The target is the DnaA initiator-associating protein DiaA from Escherichia coli.

Target sequence: MQERIKACFTESIQTQIAAAEALPDAISRAAMTLVQSLLNGNKILCCGNGTSAANAQHFAASMINRFETERPSLPAIALNTDNVVLTAIANDRLHDEVYAKQVRALGHAGDVLLAISTRGNSRDIVKAVEAAVTRDMTIVALTGYDGGELAGLLGPQDVEIRIPSHRSARIQEMHMLTVNCLCDLIDNTLFPHQDD

Starting minibinder: GKNYGWKQDMIAWYKKKLKKLKRAGKKSPKAAKKYRKLKKRFMINALRAQDGTLAIVKANAEALEFVRELIGSPDDEEAAALAERLAEVLRRLR

Predicted starting complex, target first:
């Protein structure tokens, strides 16, 4: 039992080391993409397939309330939070459209879609990204594995942060770490800390 | 893109922080350095915003001197891009 727990930590650490070597450029570009959109008067829409929706919701909460330091609210919306919207769409048997319909209704040119899919193949996320493209939004995609179908949908202004792992649990952990990095970079760019 | 009002809050946040640092800077070189750093960040963010924000900040000669200092940074592609954006913003403000 304890050896299995220690192996879990070891695998997580190894994934973090690989990600730290591979991802700083992509994370930096994603943060600047988000900062630029916010400064242009745009907003961030966030979605994740299944349990990845928790990472999207965490990002939106960190923008609206705060990450670590008090500062003005920033405009972000997690698309998994209105139960009536989600159940109404599901009742119409449009499960793959749960995020795409909201992107079509709410997305404006210059907005960013933060899209989270561990394999990059989730139908609801693929459809959301396709919808975002039709609205002239920029895509920041958090993925893993080989980036899946999402990798092929991204243009030169878009950013993919692909966790170098084939383990969904490790990818989800790294997505939360990545979200926290983005929040920190956005806050430090827009509202830098001045003490000591 | 639409203005959600948060940029008004950003301007207020910077004005409040800069006022405190300017007063402290009269007595402390460390506070004066913090003032200059924060003012630089405010101007960079205002230039990136490409809207009315720069008009609010640009109302004094210090803003123009700051832009000249930023443009003169030789190893900073961000400074070059912001100088081009400044020229564009200044045309829109006319």
């Amino acid at each position: 039992m304890q050896e299995r727990i220690k192996a879990c930590f070891t695998e997580s650490i190894q994934t973090q080391i690989a990600a730290a070597e591979a991802l700083p450029d992509a994370i930096s570009r994603a943060a600047m993409t988000l900062v630029q959109s916010l400064l242009n008067g745009n907003k961030i829409l966030c979605c994740g397939n299944g349990t990845s929706a928790a990472n999207a919701q965490h990002f939106a909460a960190s923008m609206i309330n705060r990450f670590e330091t008090e500062r003005p609210s920033l405009p972000a919306i997690a698309l998994n939070t209105d139960n009536v919207v989600l159940t109404a769409i599901a009742n119409d048997r449009l499960h793959d459209e749960v995020y795409a319909k909201q992107v079509r209704a709410l997305g404006h040119a210059g907005d960013v879609l933060l899209a989270i899919s561990t394999r990059g193949n989730s139908r609801d996320i693929v459809k959301a990204v396709e919808a975002a493209v039709t609205r002239d939004m920029t895509i920041v995609a958090l993925t893993g594995y080989d980036g899946g179908e999402l990798a092929g949908l991204l243009g030169p202004q878009d950013v993919e942060i692909r966790i170098p792992s084939h383990r969904s649990a490790r990818i989800q952990e790294m997505h939360m770490l990545t979200v926290n990095c983005l929040c920190d970079l956005i806050d430090n760019t827009l509202f830098p800390h001045q003490d000591d | 893109g639409k203005n959600y009002g948060w940029k008004q809050d950003m301007i207020a946040w910077y004005k409040k922080k800069l006022k405190k640092l300017k007063r402290a800077g009269k007595k402390s070189p460390k506070a004066a350095k913090k003032y200059r750093k924060l003012k630089k960040r405010f101007m960079i963010n205002a230039l990136r915003a490409q809207d009315g924000t720069l008009a609010i900040v640009k109302a004094n000669a210090e803003a123009l001197e700051f832009v000249r200092e930023l443009i003169g940074s030789p190893d900073d592609e961000e400074a070059a891009a912001l100088a081009e954006r400044l020229a564009e913003v200044l045309r829109r403000l006319r």

All structures and outcomes here are computed predictions, not laboratory measurements.

Trial 1. What does D9I, in the binder's first helix, do to the starting design?

Result: It is predicted to impair binding and is dropped. Binder D9 rests against target P72, but the isoleucine variant cannot be placed reliably, so its contacts offer no explanation.

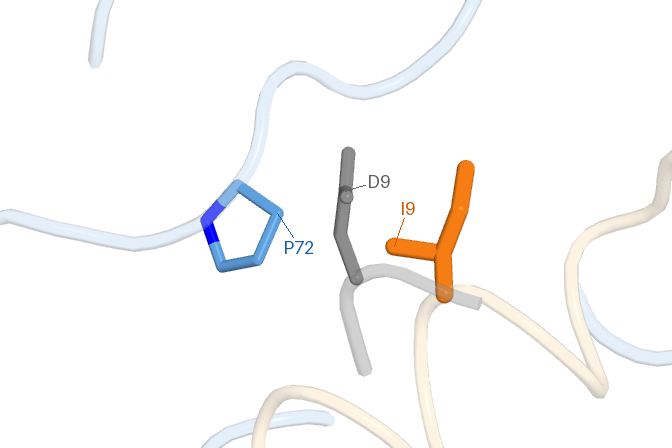
D9I beside target P72, with the old side chain gray, the new one orange and target residues blue. These views use one predicted model apiece and draw its polar contacts as dashes; the description keeps to bonds found in a majority of the models.

Trial 2. How does M10F+N45L+Q50E, spanning the first three helices, fare?

Result: Expected affinity is about the same, so the starting design stays. Binder F10 keeps methionine's contact with target F191 but loses target L39. Binder L45 trades a hydrogen bond to the target's T189 backbone for packing against T189 and L190, while binder E50 only grazes target N40. Gains and losses may cancel.

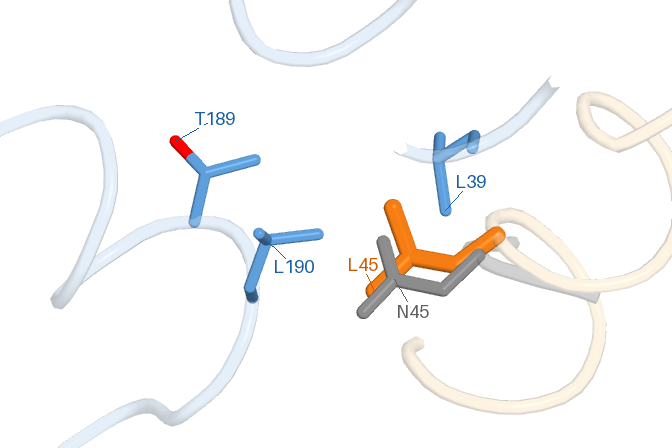
N45L with target L39, T189 and L190.

Trial 3. What follows from L38Y in the binder's second helix?

Result: It is expected to reduce affinity, though with some doubt, and is not kept. The leucine lies against target P192 and Q194. Tyrosine hydrogen-bonds to both backbones but packs only against Q194, and binder N45 loses its bond to target T189. The new polar contacts may not repay these losses.

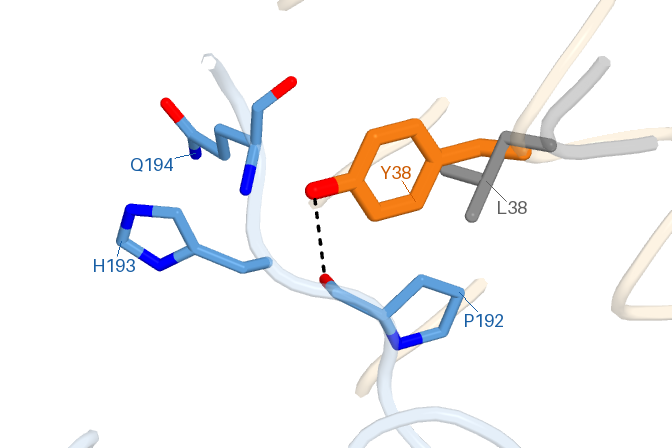
L38Y with target P192, H193 and Q194.

Trial 4. What about Y4V+R41H+R48I, in the first two helices?

Result: The set is predicted to impair binding and is discarded. Binder V4 reaches target G41, and binder H41 bonds to the target's T189 backbone. Binder I48 packs against target M32, Q36 and L39 but lacks arginine's hydrogen bonds to Q36, while binder W6 loses target L38, L39 and L74. Either loss could matter, and no swap is isolated.

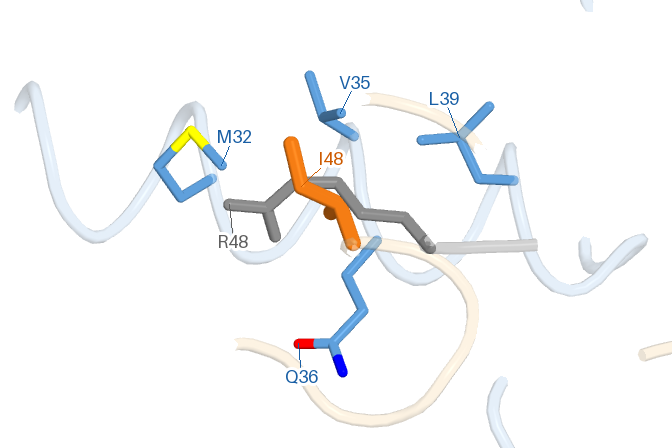
R48I with target M32, V35, Q36 and L39.

Trial 5. Does A31Q+K34I+R85D, in the second and fifth helices, change anything?

Result: Predicted binding holds about level, and the swaps are left behind. Binder I34 packs against target Q194 where lysine bonded to its backbone, and binder Q31 adds a hydrogen bond to Q194, perhaps compensating. Binder D85 loses arginine's faint contact with target Q36, and the binder's placement shifts.

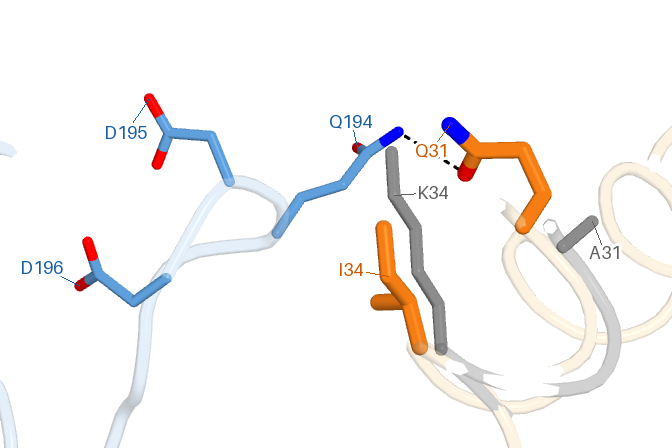
K34I and A31Q with target Q194, D195 and D196.

Trial 6. What is the effect of G25A+A61P, in the first and fourth helices?

Result: The pair is predicted to improve binding and gives the best design so far. Neither position contacts the target steadily, before or after. Alanine favors helices more than glycine does, and proline restricts the backbone, so the effect may come through the fold. The contacts do not settle it.

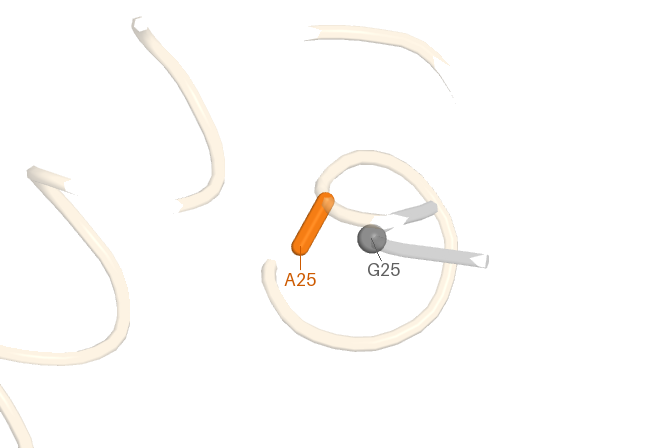
G25A, with no target residue near enough to draw.

Trial 7. How does K7F, in the first helix, compare with the best design so far?

Result: It is expected to enhance affinity greatly and is carried forward. Binder K7 touches target L39 in the starting design but has no steady partner after trial 6. Phenylalanine lies against that leucine, plausibly covering hydrophobic surface that suits a ring better than a charged side chain. Nearby, binder K2 gains hydrogen bonds to target N40 and N42, and binder N3 to target G41.

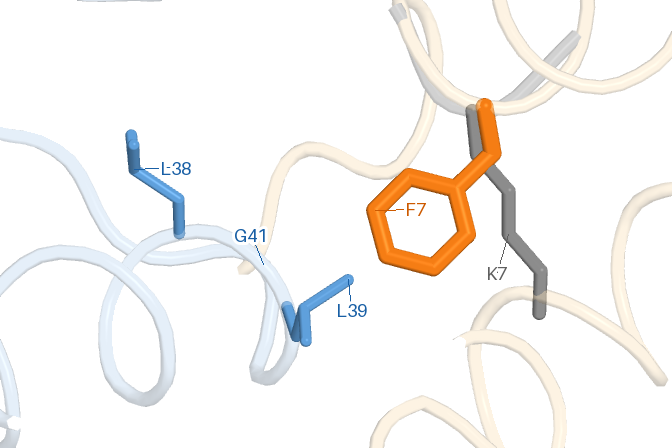
K7F with target L38, L39 and G41.

Trial 8. What does reversing a fourth-helix charge with R68E do?

Result: Predicted affinity is essentially unchanged, and the swap is not adopted here. That fits a position where neither arginine nor glutamate has a steady target partner.

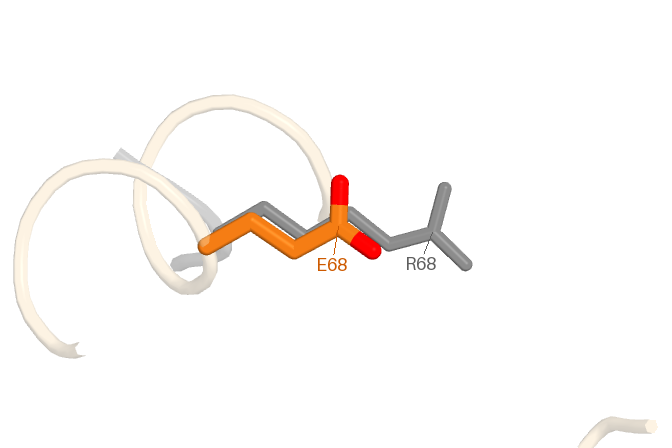
R68E, with no target residue within drawing range.

Trial 9. How does the first helix respond to W6L+W13F?

Result: These swaps are expected to reduce affinity, so both tryptophans stay. Binder W6 nestles among target L38, L39, L74, P75, L190 and F191, of which leucine reaches only L38, L74 and F191. Binder F13 keeps target F191 and gains P192 but loses R71 and P72. Binder F7 also leaves target L39. The smaller side chains probably cover this patch less fully, though their effects cannot be separated.

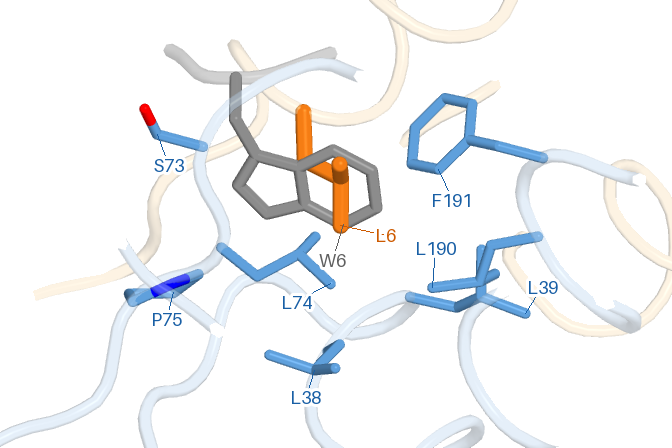
W6L with target L38, L39, L74, P75, L190 and F191.

Trial 10. What happens with W13Y+R48L, in the first and second helices?

Result: The pair is predicted to impair binding severely and is rejected. Binder Y13 retains target R71, P72 and F191. Binder L48 still touches target L39 but forfeits the hydrogen bonds to target Q36, and binder N45 loses its bond to target T189. These lost bonds are a plausible cause, although the smaller ring at position 13 may contribute.

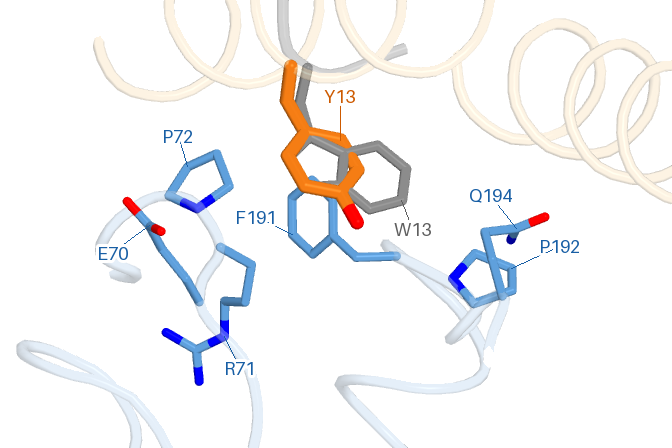
W13Y with target R71, P72 and F191.

Trial 11. And N3D+R48K, in the N-terminal loop and second helix?

Result: Little change in affinity is expected, and the best design so far stands. Binder D3 preserves the backbone bond to target G41. Binder K48 loses arginine's side-chain bond to target Q36 but keeps the one from its own backbone, along with packing against target L39. A long, positively charged side chain may therefore suffice.

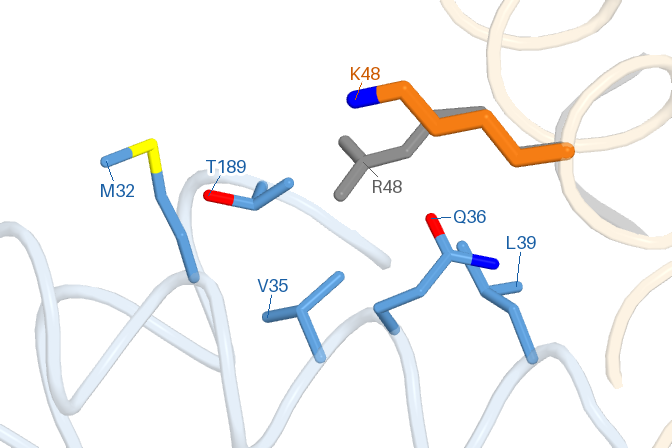
R48K with target M32, V35, Q36, L39 and T189.

Trial 12. What comes of T53I+R68E+R85E, in the third to fifth helices?

Result: Together they are predicted to improve binding, and all are kept. None has a steady target contact before or after, though the backbone of binder G1 gains a hydrogen bond to target H108. R68E alone makes little difference in trial 8, suggesting a role for the other swaps or the combination, but the mechanism is unclear.

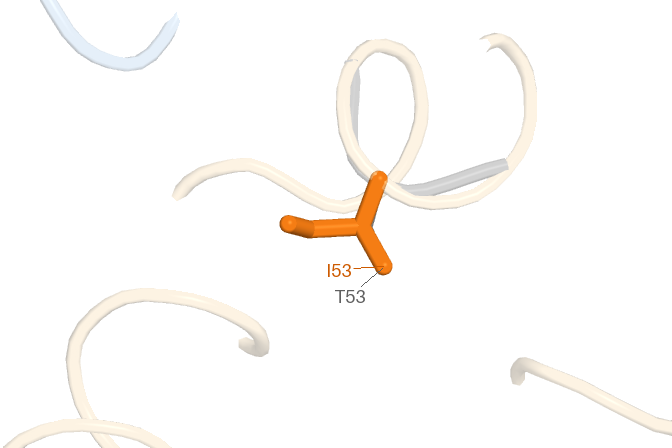
T53I, with no target residue close enough to show.

Trial 13. What does L38T do in the binder's second helix?

Result: Modelled binding stays about the same, and leucine remains. Threonine gives up the packing against target P192 and Q194, while binder K30 and K34 reach target D196 and binder K37 bonds to target Q194. The target's tail seems to accept alternative contacts.

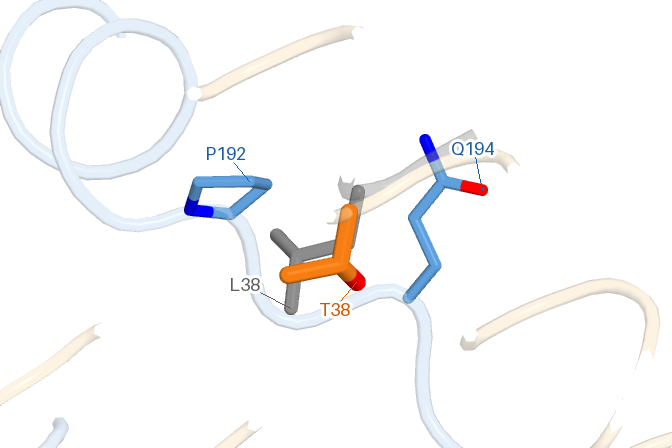
L38T with target P192 and Q194.

Trial 14. How does N3L+M10N, in the N-terminal loop and first helix, turn out?

Result: It is expected to reduce affinity sharply and is dropped. Binder L3 keeps the backbone bond to target G41 and adds packing against target K43 and P75, while binder N10 still touches target F191. These contacts do not explain the decline. Burying a polar amide in place of methionine may be costly, but neither swap is tested alone.

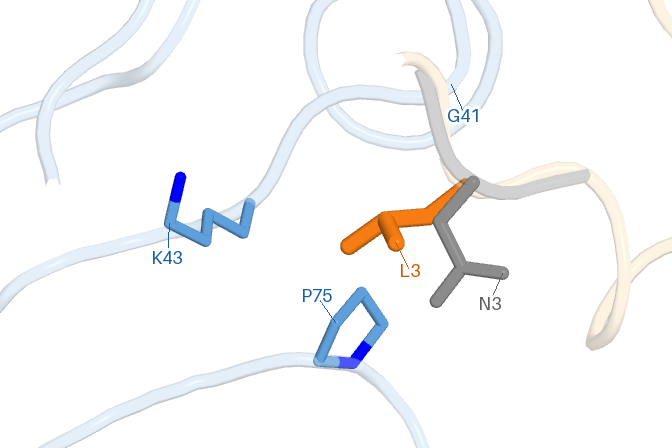
N3L with target G41, K43 and P75.

Trial 15. What is the effect of Y4I+F7Q in the first helix?

Result: The combination is predicted to impair binding and is set aside. Binder I4 loses tyrosine's contact with target G41. Binder Q7 hydrogen-bonds to the backbone of target L39 instead of packing against that residue. Alongside trial 7, this suggests that position 7 benefits from hydrophobic contact, though Y4I may share the blame.

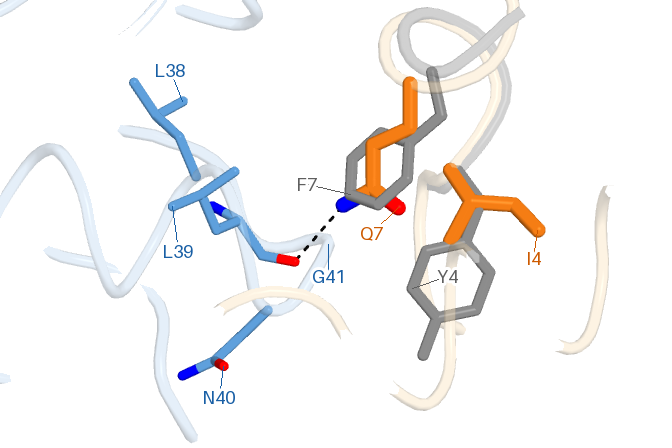
F7Q and Y4I with target L38, L39, N40 and G41.

Trial 16. What about Q8E+L70A+P74G, in the first helix, fourth helix and a loop?

Result: Affinity is predicted to stay much the same, and the swaps are not retained. None of these positions engages the target steadily in either form, which fits the outcome.

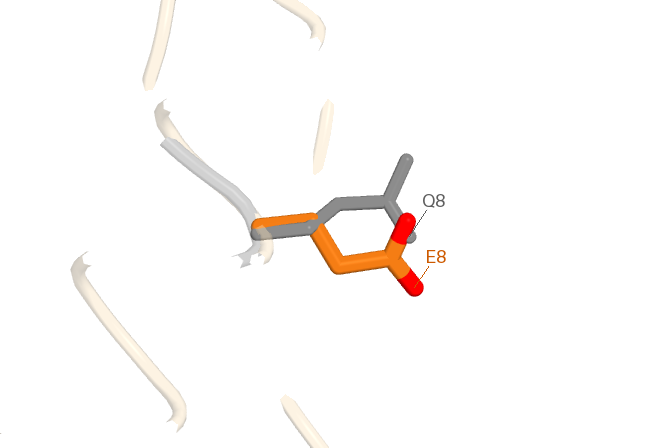
Q8E, with no target residue near enough to appear.

The best design overall carries K7F+G25A+T53I+A61P+R68E+R85E, which together are predicted to improve binding greatly over the start.

Final sequence: GKNYGWFQDMIAWYKKKLKKLKRAAKKSPKAAKKYRKLKKRFMINALRAQDGILAIVKANPEALEFVEELIGSPDDEEAAALAEELAEVLRRLR

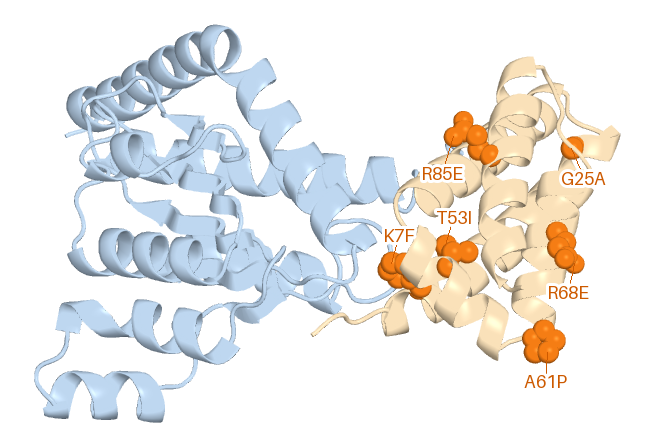
The final complex, with the target pale blue, the binder pale orange and side chains that differ from the start as orange spheres.

The predictions favor a binder whose first helix lays large hydrophobic side chains across target L38, L39, P72, L74, P75, L190 and F191. Binder F7 against target L39 has the clearest support. Evidence from combined swaps also favors tryptophans at binder positions 6 and 13 and a nonpolar residue such as methionine at 10.

Around that patch, the predictions favor keeping binder D9 beside target P72, arginine or lysine at binder position 48 beside target Q36, and an N-terminal loop that hydrogen-bonds to target N40, G41 and N42. Contacts with the target's tail appear more interchangeable, and positions outside the interface can help indirectly. The changes to avoid are isoleucine at binder position 9 and probably tyrosine at 38, along with, judging from combined swaps, smaller residues at 6 and 13, polar ones at 7 and 10, and purely aliphatic ones at 48.